# Substitutions in a nanobody designed against an XRE family transcriptional regulator

Target, an XRE family transcriptional regulator: MVKATSITNSIRGLRFEHGEMTQADLARQVGVTRQTIIAIEQGRYSPSLEVAFQIARVFNRPLDEVFQYPAGPTPPASPAPPTPGGRS

Starting nanobody (VHH): QVQLVESGGGSVQAGGSLRLSCAASGYTDDIATMAWFRQAPGKGDERVAVIDTLGGGTNYADSVKGRFTISQDNAKNTVYLQMNSLKPEDTALYYCASRSDSSYSPTDYNWGQGTQVTVSS

Predicted complex (target, then binder):
């Protein structure tokens, strides 16, 4: 039973921008099956870190432009830097 | 196998407009992109427009940017080429083409029969 992942991706849009690359072509370039690319694109499979970097390398993009993880709660704000008259 | 049928070609004076249609049938579930190509007499094929059938992204040849628009219907089985501000150099046989997500090559298209567009000055 394959678990869905919360990781999202921009792979289909990036493939289109890169010469209208097909799933089969991306799979060949990365060394995985087309079924693996389908599962990654659909969010049914989280790739290994190495495969994720290999995919990003095909598009010449940083990893976080290809794959995204949902933002967590906003961290508490750090104290503001001093401004004239602003800090007690 | 995907079957592609073009329609909407014809003769028009320069400055006029035409809308081409391409209906896809058969095994259409695996189509990644659909495109319009043209072949003018004595010239090779030129891809004038392409659409990503799921994502909706498009690209155009520089020769037609701003004048031609590719679009698709809600069922994604019909693709259109709206051609405005037509010029005599747009005279060509226009082909619809589809490309499967299982293809490894940018030239591995399934082709329609073509529809003639003639633009007189």
């Amino acid at each position: 039973m394959v678990k869905a992942t919360s990781i999202t991706n921009s792979i289909r849009g990036l493939r289109f921008e890169h010469g209208e690359m097909t799933q089969a072509d991306l799979a060949r370039q990365v060394g995985v099956t087309r079924q693996t690319i389908i599962a990654i694109e659909q969010g049914r499979y989280s790739p290994s870190l190495e495969v994720a970097f290999q995919i990003a390398r095909v598009f010449n993009r940083p990893l976080d432009e290809v794959f995204q993880y949902p933002a967590g709660p906003t961290p508490p704000a750090s104290p503001a830097p001093p401004t004239p008259g602003g800090r007690s | 196998q995907v079957q592609l049928v073009e329609s909407g070609g014809g003769s028009v004076q320069a400055g006029g407009s035409l809308r081409l249609s391409c209906a896809a049938s058969g095994y259409t579930d695996d189509i990644a992109t659909m495109a319009w190509f043209r072949q003018a007499p004595g010239k090779g094929d030129e891809r004038v427009a392409v659409i990503d059938t799921l994502g909706g992204g498009t690209n155009y040849a520089d020769s037609v940017k701003g004048r031609f628009t590719i679009s698709q219907d809600n069922a994604k089985n019909t693709v259109y080429l709206q051609m405005n501000s037509l010029k005599p150099e747009d005279t060509a046989l226009y082909y619809c083409a589809s490309r499967s997500d299982s293809s490894y090559s940018p030239t591995d298209y399934n082709w329609g029969q073509g529809t003639q567009v003639t633009v007189s000055s």

The site comprised the target's helical residues R12, G13, R15, F16, Q23, A24, D25, R28 and R34 and its loop residues G19, E20 and T22. This surface was rich in arginine, with an aromatic ring at F16. Numbering runs sequentially along each chain and follows no antibody scheme.

All structures were computed, and each effect came from comparing predicted interfaces rather than from measurement. Each design was built on and compared with the best so far, termed the baseline. The first baseline was the starting nanobody, which could not be placed reliably on the target.

## Y104E

Y104E, in CDR3, left predicted affinity about the same. The glutamate lay against target A24, but the uncertain starting pose allowed no comparison with the tyrosine's contacts. The substitution was not kept.

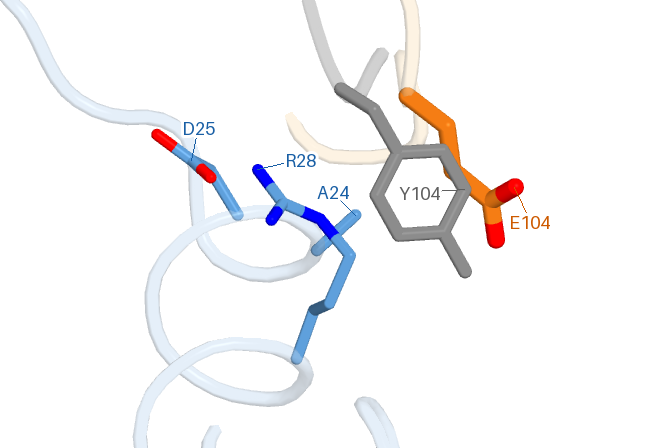
Y104E with target A24, D25 and R28, showing the old side chain in gray, the new one in orange and target residues in blue. Throughout, dashed lines are the polar contacts of just the one model drawn; the discussion ignores those that don't recur across predictions.

## V50R/D101Y

Predicted affinity decreased with V50R/D101Y, in CDR2 and CDR3 respectively, and the pair was discarded. Neither this design nor the baseline had a dependable pose, so contacts could not explain the result. Both substitutions made the binder more positive, which may have suited the target's arginines poorly.

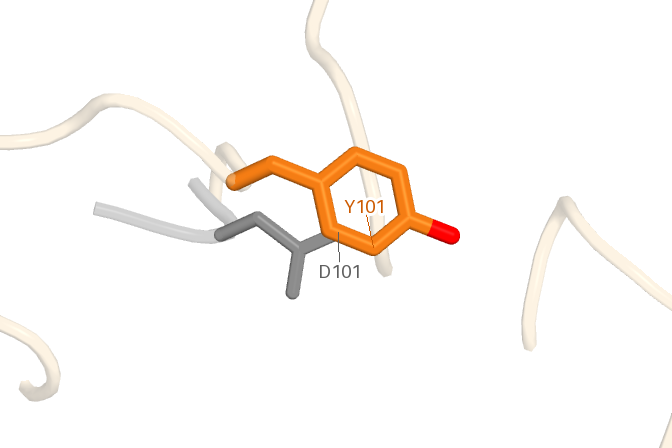
D101Y, with the old binder superimposed on the new pose and no target residue near enough to draw.

## Y104I

Y104I increased predicted affinity and became the baseline. Isoleucine rested against target A24, as glutamate had, so reaching that residue was not sufficient in itself. A compact, nonpolar side chain probably matched the alanine's methyl group better than a charged one or a large ring.

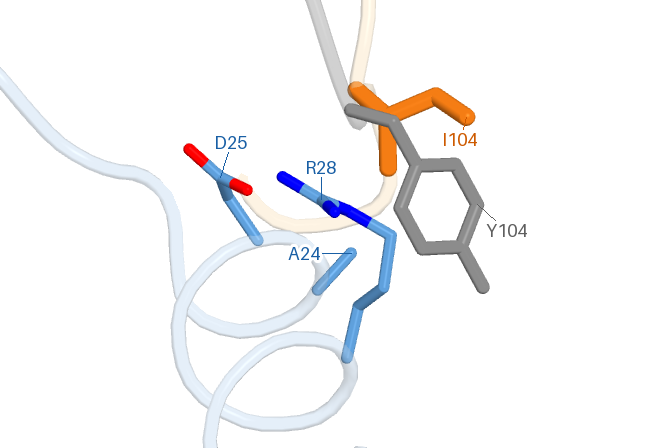
Y104I with target A24, D25 and R28.

## G57L

G57L, in CDR2, made no appreciable difference to predicted affinity and was not retained. Glycine had only grazed target F16, whereas leucine lay against both G13 and F16. Elsewhere, binder T33 gained contact with target E20, but the backbone of binder A32 lost its hydrogen bond to target R12. These changes may have offset each other.

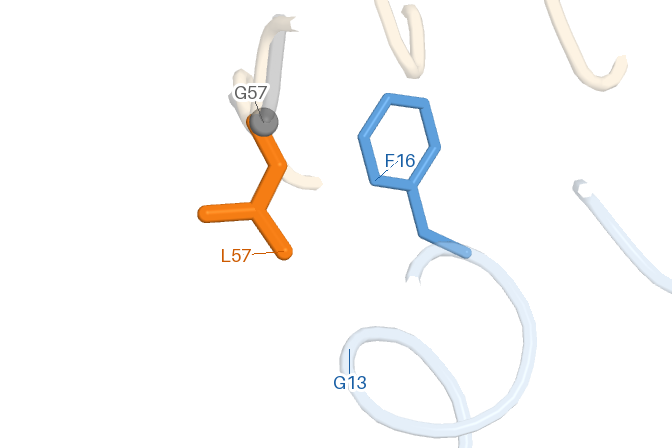
G57L with target G13 and F16.

## S100Q/S103K

Predicted affinity held steady with the CDR3 pair S100Q/S103K. Binder residue 100 still only brushed target T22, and residue 103 still hydrogen-bonded to T22 through its backbone, which requires no particular side chain. The longer side chains found no new partners, and binder S102 lost contact with target R34. The baseline kept both serines.

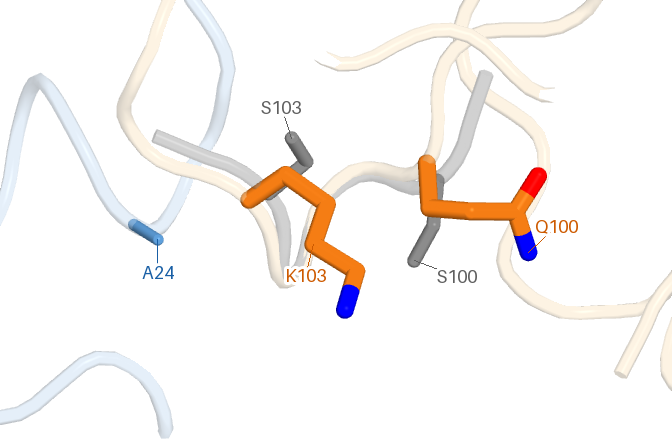
S100Q/S103K with target A24.

## L54I

The CDR2 substitution L54I increased predicted affinity and was carried forward. Both isomers lay against target R12, so the contacts did not explain the gain. Isoleucine branches closer to the backbone and may have fitted the arginine's aliphatic stem better or steadied the loop.

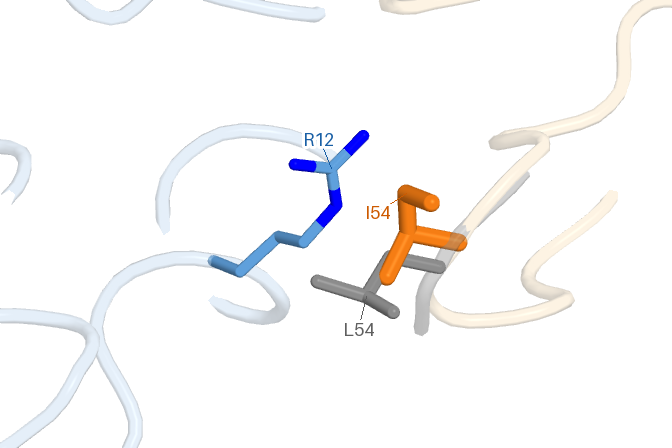
L54I with target R12.

## G57W

G57W produced a large increase in predicted affinity and entered the baseline. Where glycine had scarcely reached target F16, tryptophan covered R12, G13 and F16. Binder T33 also gained contact with target E20, and binder I104 with target D25.

Because target G13 has no side chain, it probably left room on the helix for a broad indole ring between the arginine and the phenylalanine. Leucine had not reached target R12 and had brought no gain, suggesting that size and shape mattered beyond hydrophobicity alone.

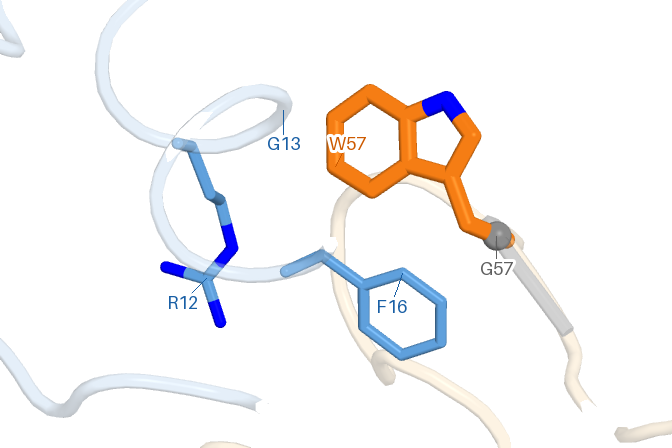
G57W with target R12, G13 and F16.

## T53V/D101E

Predicted affinity increased with T53V/D101E, and both substitutions were kept. In CDR2, valine remained at the fringe of target R12, like threonine. In CDR3, glutamate preserved the aspartate's salt bridges to target R12 and R15 and its backbone-to-backbone hydrogen bonds with Q23 and A24. It also still lay against target Q23 and hydrogen-bonded to that residue's backbone, although a bond from its own backbone to target R34 was lost.

No new contact explained the gain, and neither substitution was tested alone. The longer acid may have reached the arginines more comfortably, or valine may have suited the CDR2 loop.

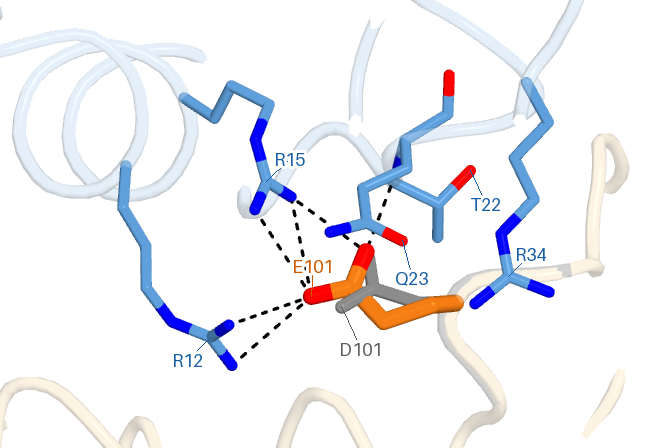
D101E with target R12, R15, T22, Q23 and R34.

## I31Y

I31Y, in CDR1, decreased predicted affinity and was dropped. Isoleucine had lightly touched target R12, whereas tyrosine found no lasting partner. Binder V50 and R99 gained packing against target E20, and binder S102 against target R34, but binder T33 lost contact with target F16. The ring may have shifted neighboring loops, with the loss at F16 outweighing the additions.

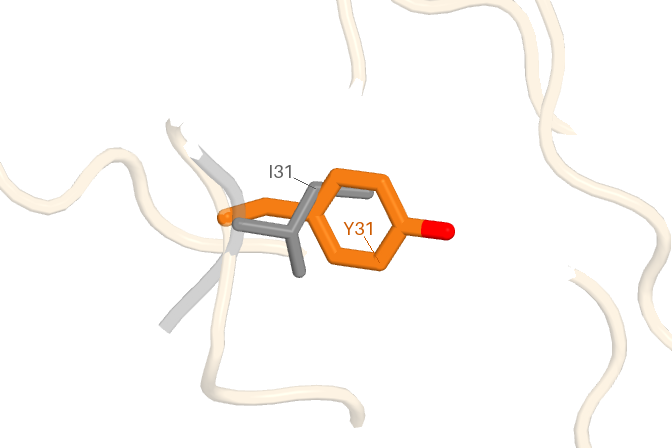
I31Y, with no target residue near enough to draw.

## V53D

Predicted affinity decreased sharply with V53D, so valine stayed. Although valine had made only marginal contact with target R12, the aspartate design could not be placed reliably at all. A nearby arginine was evidently not enough to make an acid favorable. The new charge may have been partly buried, or repelled by the adjacent binder D52.

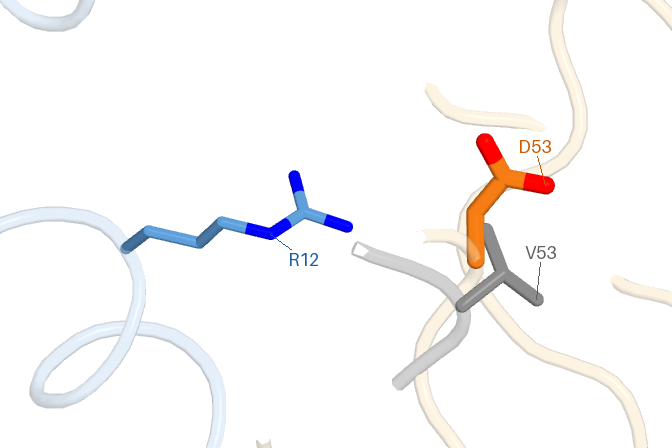
V53D with target R12.

## D29Y

With D29Y, in CDR1, predicted affinity was essentially unchanged. Neither aspartate nor tyrosine engaged the target consistently, which probably explained why so different a side chain was tolerated. The substitution was not adopted.

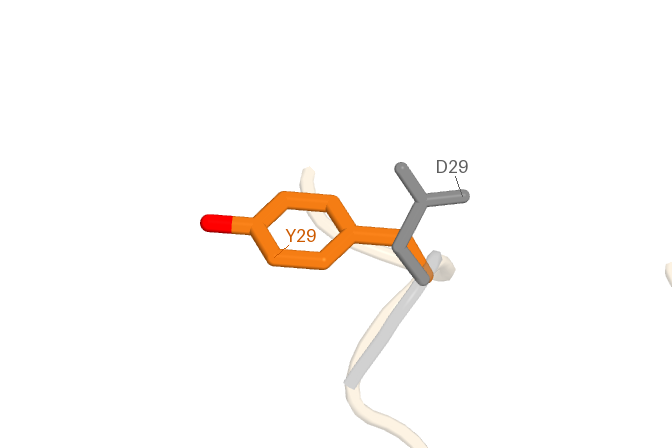
D29Y, with no target residue within drawing range.

## V50Y/T58M

The CDR2 pair V50Y/T58M caused a large decrease in predicted affinity and was rejected. Tyrosine kept the valine's contact with target F16 and added packing and a hydrogen bond to target E20. Methionine, like threonine, only skimmed F16. However, binder T33 and N59 both lost their contact with that ring. The bulkier tyrosine may have crowded them away, although its effect could not be separated from that of T58M.

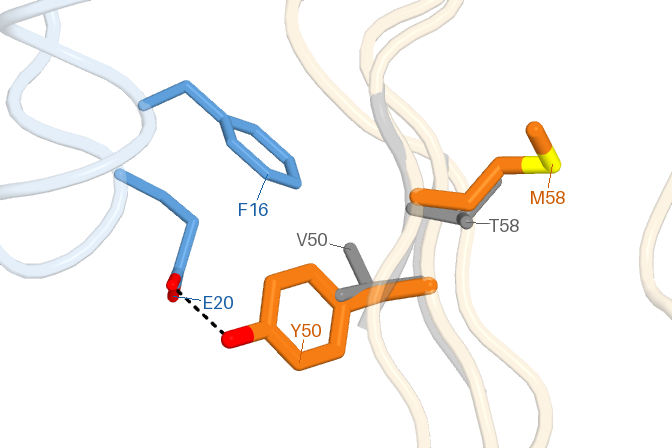
V50Y/T58M with target F16 and E20.

## A32Y

A32Y, in CDR1, gave about the same predicted affinity as the baseline and was not kept. Alanine had offered a backbone hydrogen bond to target R12. Tyrosine instead lay against target R12, R15, E20, M21 and T22 and hydrogen-bonded to the backbones of F16 and M21. Meanwhile, binder V50 shifted from target F16 to E20, and binder T33 lost contact with E20. The wider footprint apparently did no more than compensate for the interactions it displaced.

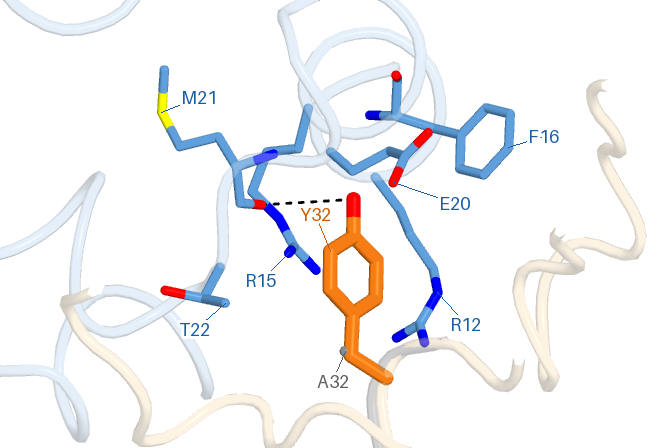
A32Y with target R12, R15, F16, E20, M21 and T22.

## D52W

A steep decrease in predicted affinity followed D52W, in CDR2, and the aspartate was retained. It had formed a salt bridge with target R12 while nestling against R12 and F16. With tryptophan, the pose became uncertain. The indole removed the complementary charge and was probably too large for this space, despite having suited binder position 57 beside the same target residues.

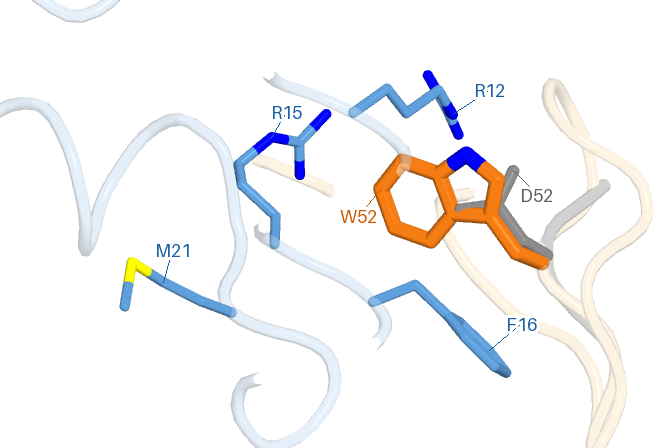
D52W superimposed on the baseline pose, with target R12, R15, F16 and M21.

## R99N

R99N, in CDR3, greatly decreased predicted affinity and was discarded. Arginine had hydrogen-bonded to the backbone of target E20, whereas the asparagine design had no well-defined placement. Asparagine can also donate hydrogen bonds, but it was probably too short to span this gap. Losing a positive charge near the target's glutamate may have contributed.

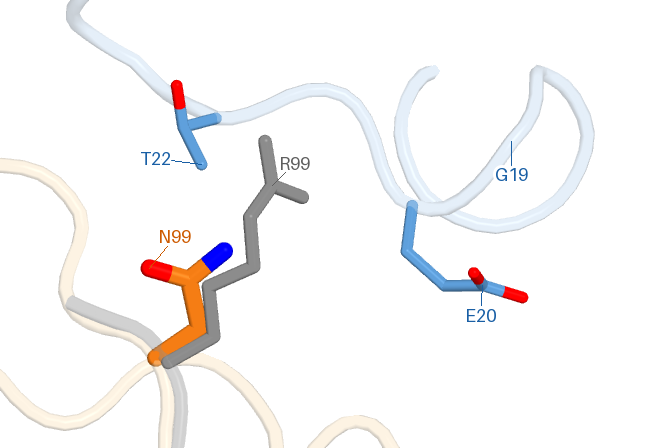
R99N superimposed on the baseline pose, with target G19, E20 and T22.

## W57L/I104Y

Predicted affinity decreased markedly with W57L/I104Y, and the baseline stood. Leucine kept contact with target G13 and F16 but lost the tryptophan's reach to R12. Tyrosine, like isoleucine in this baseline, lay against target A24 and R28, and its backbone added a hydrogen bond to R28. Earlier single substitutions had favored tryptophan and isoleucine at these positions, so both changes plausibly contributed, in unknown proportions.

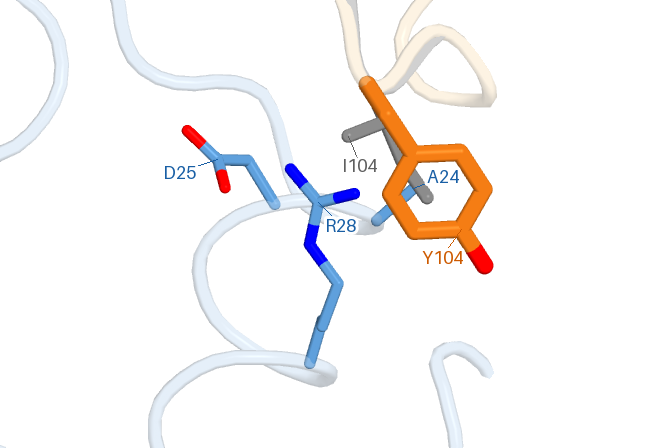
I104Y with target A24, D25 and R28.

## E101Y

E101Y led to a large decrease in predicted affinity and was not kept. Glutamate had bridged target R12 and R15 while hydrogen-bonding to the backbone at Q23 and A24. With tyrosine, no reliable pose emerged, probably because a bulky neutral ring could not replace the salt bridges. The earlier V50R/D101Y result was consistent with a need for an acid here.

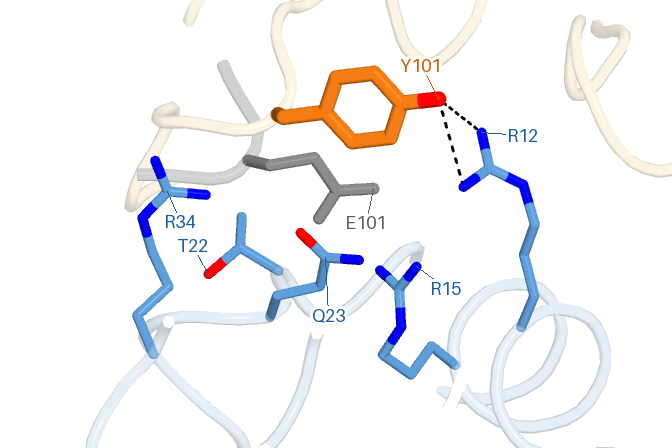
E101Y with target R12, R15, T22, Q23 and R34.

## T33E

T33E, in CDR1, strongly decreased predicted affinity, so threonine remained. It had fitted against target F16 and E20, whereas the glutamate design could not be positioned with confidence. The longer, negative side chain probably repelled target E20 and crowded F16.

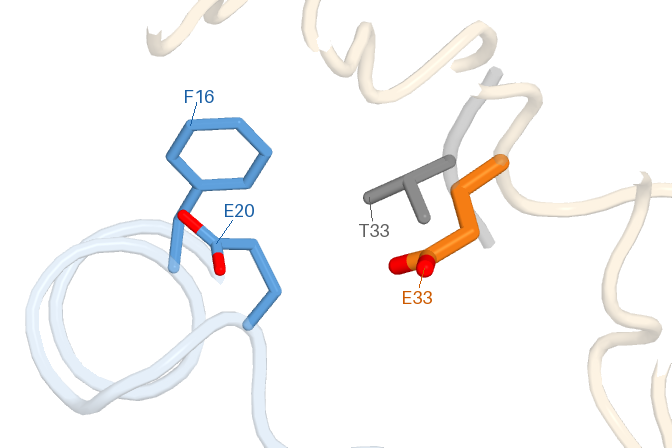
T33E with target F16 and E20.

## Final design

The best design overall carried T53V/L54I/G57W/D101E/Y104I. Its predicted affinity was far higher than that of the starting nanobody, and its interface was modelled with confidence.

Final sequence: QVQLVESGGGSVQAGGSLRLSCAASGYTDDIATMAWFRQAPGKGDERVAVIDVIGGWTNYADSVKGRFTISQDNAKNTVYLQMNSLKPEDTALYYCASRSESSISPTDYNWGQGTQVTVSS

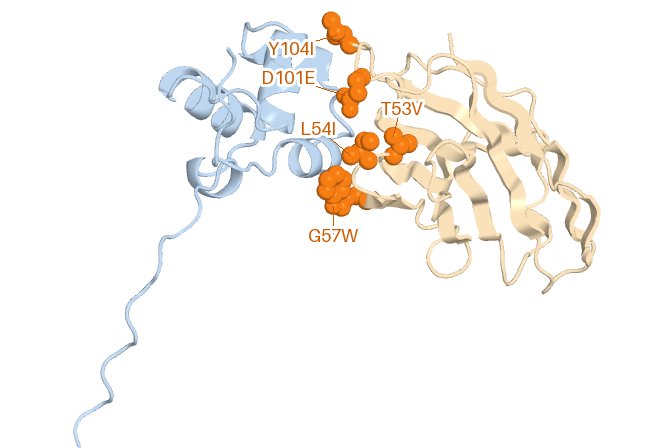
The final complex, with the target in pale blue, the binder in pale orange and side chains that differ from the start as orange spheres.

## What the target favored in a binder

The predictions favored precisely placed acids facing the target's arginines: binder E101 against R12 and R15, and binder D52 against R12. Near target E20 they favored a long hydrogen-bond donor, binder R99. Salt bridges from binder D30 to target R34 and from framework R47 to target E20 were also modelled, but were not probed by substitution.

The preferred packing placed a broad aromatic ring at binder position 57, across target R12, G13 and F16, with the modestly sized binder T33, V50 and N59 gathered around F16. Isoleucine was favored at binder position 54, against target R12, and at 104, against target A24 and R28. Binder A32 and S103 contributed through their backbones, and both positions tolerated the larger side chains tried.

The predictions argued against aromatic replacements for the acids at binder positions 52 and 101, new acids at 33 or 53, and shortening R99. They also disfavored added bulk that cost binder T33 its contact with target F16, even when new contacts formed elsewhere.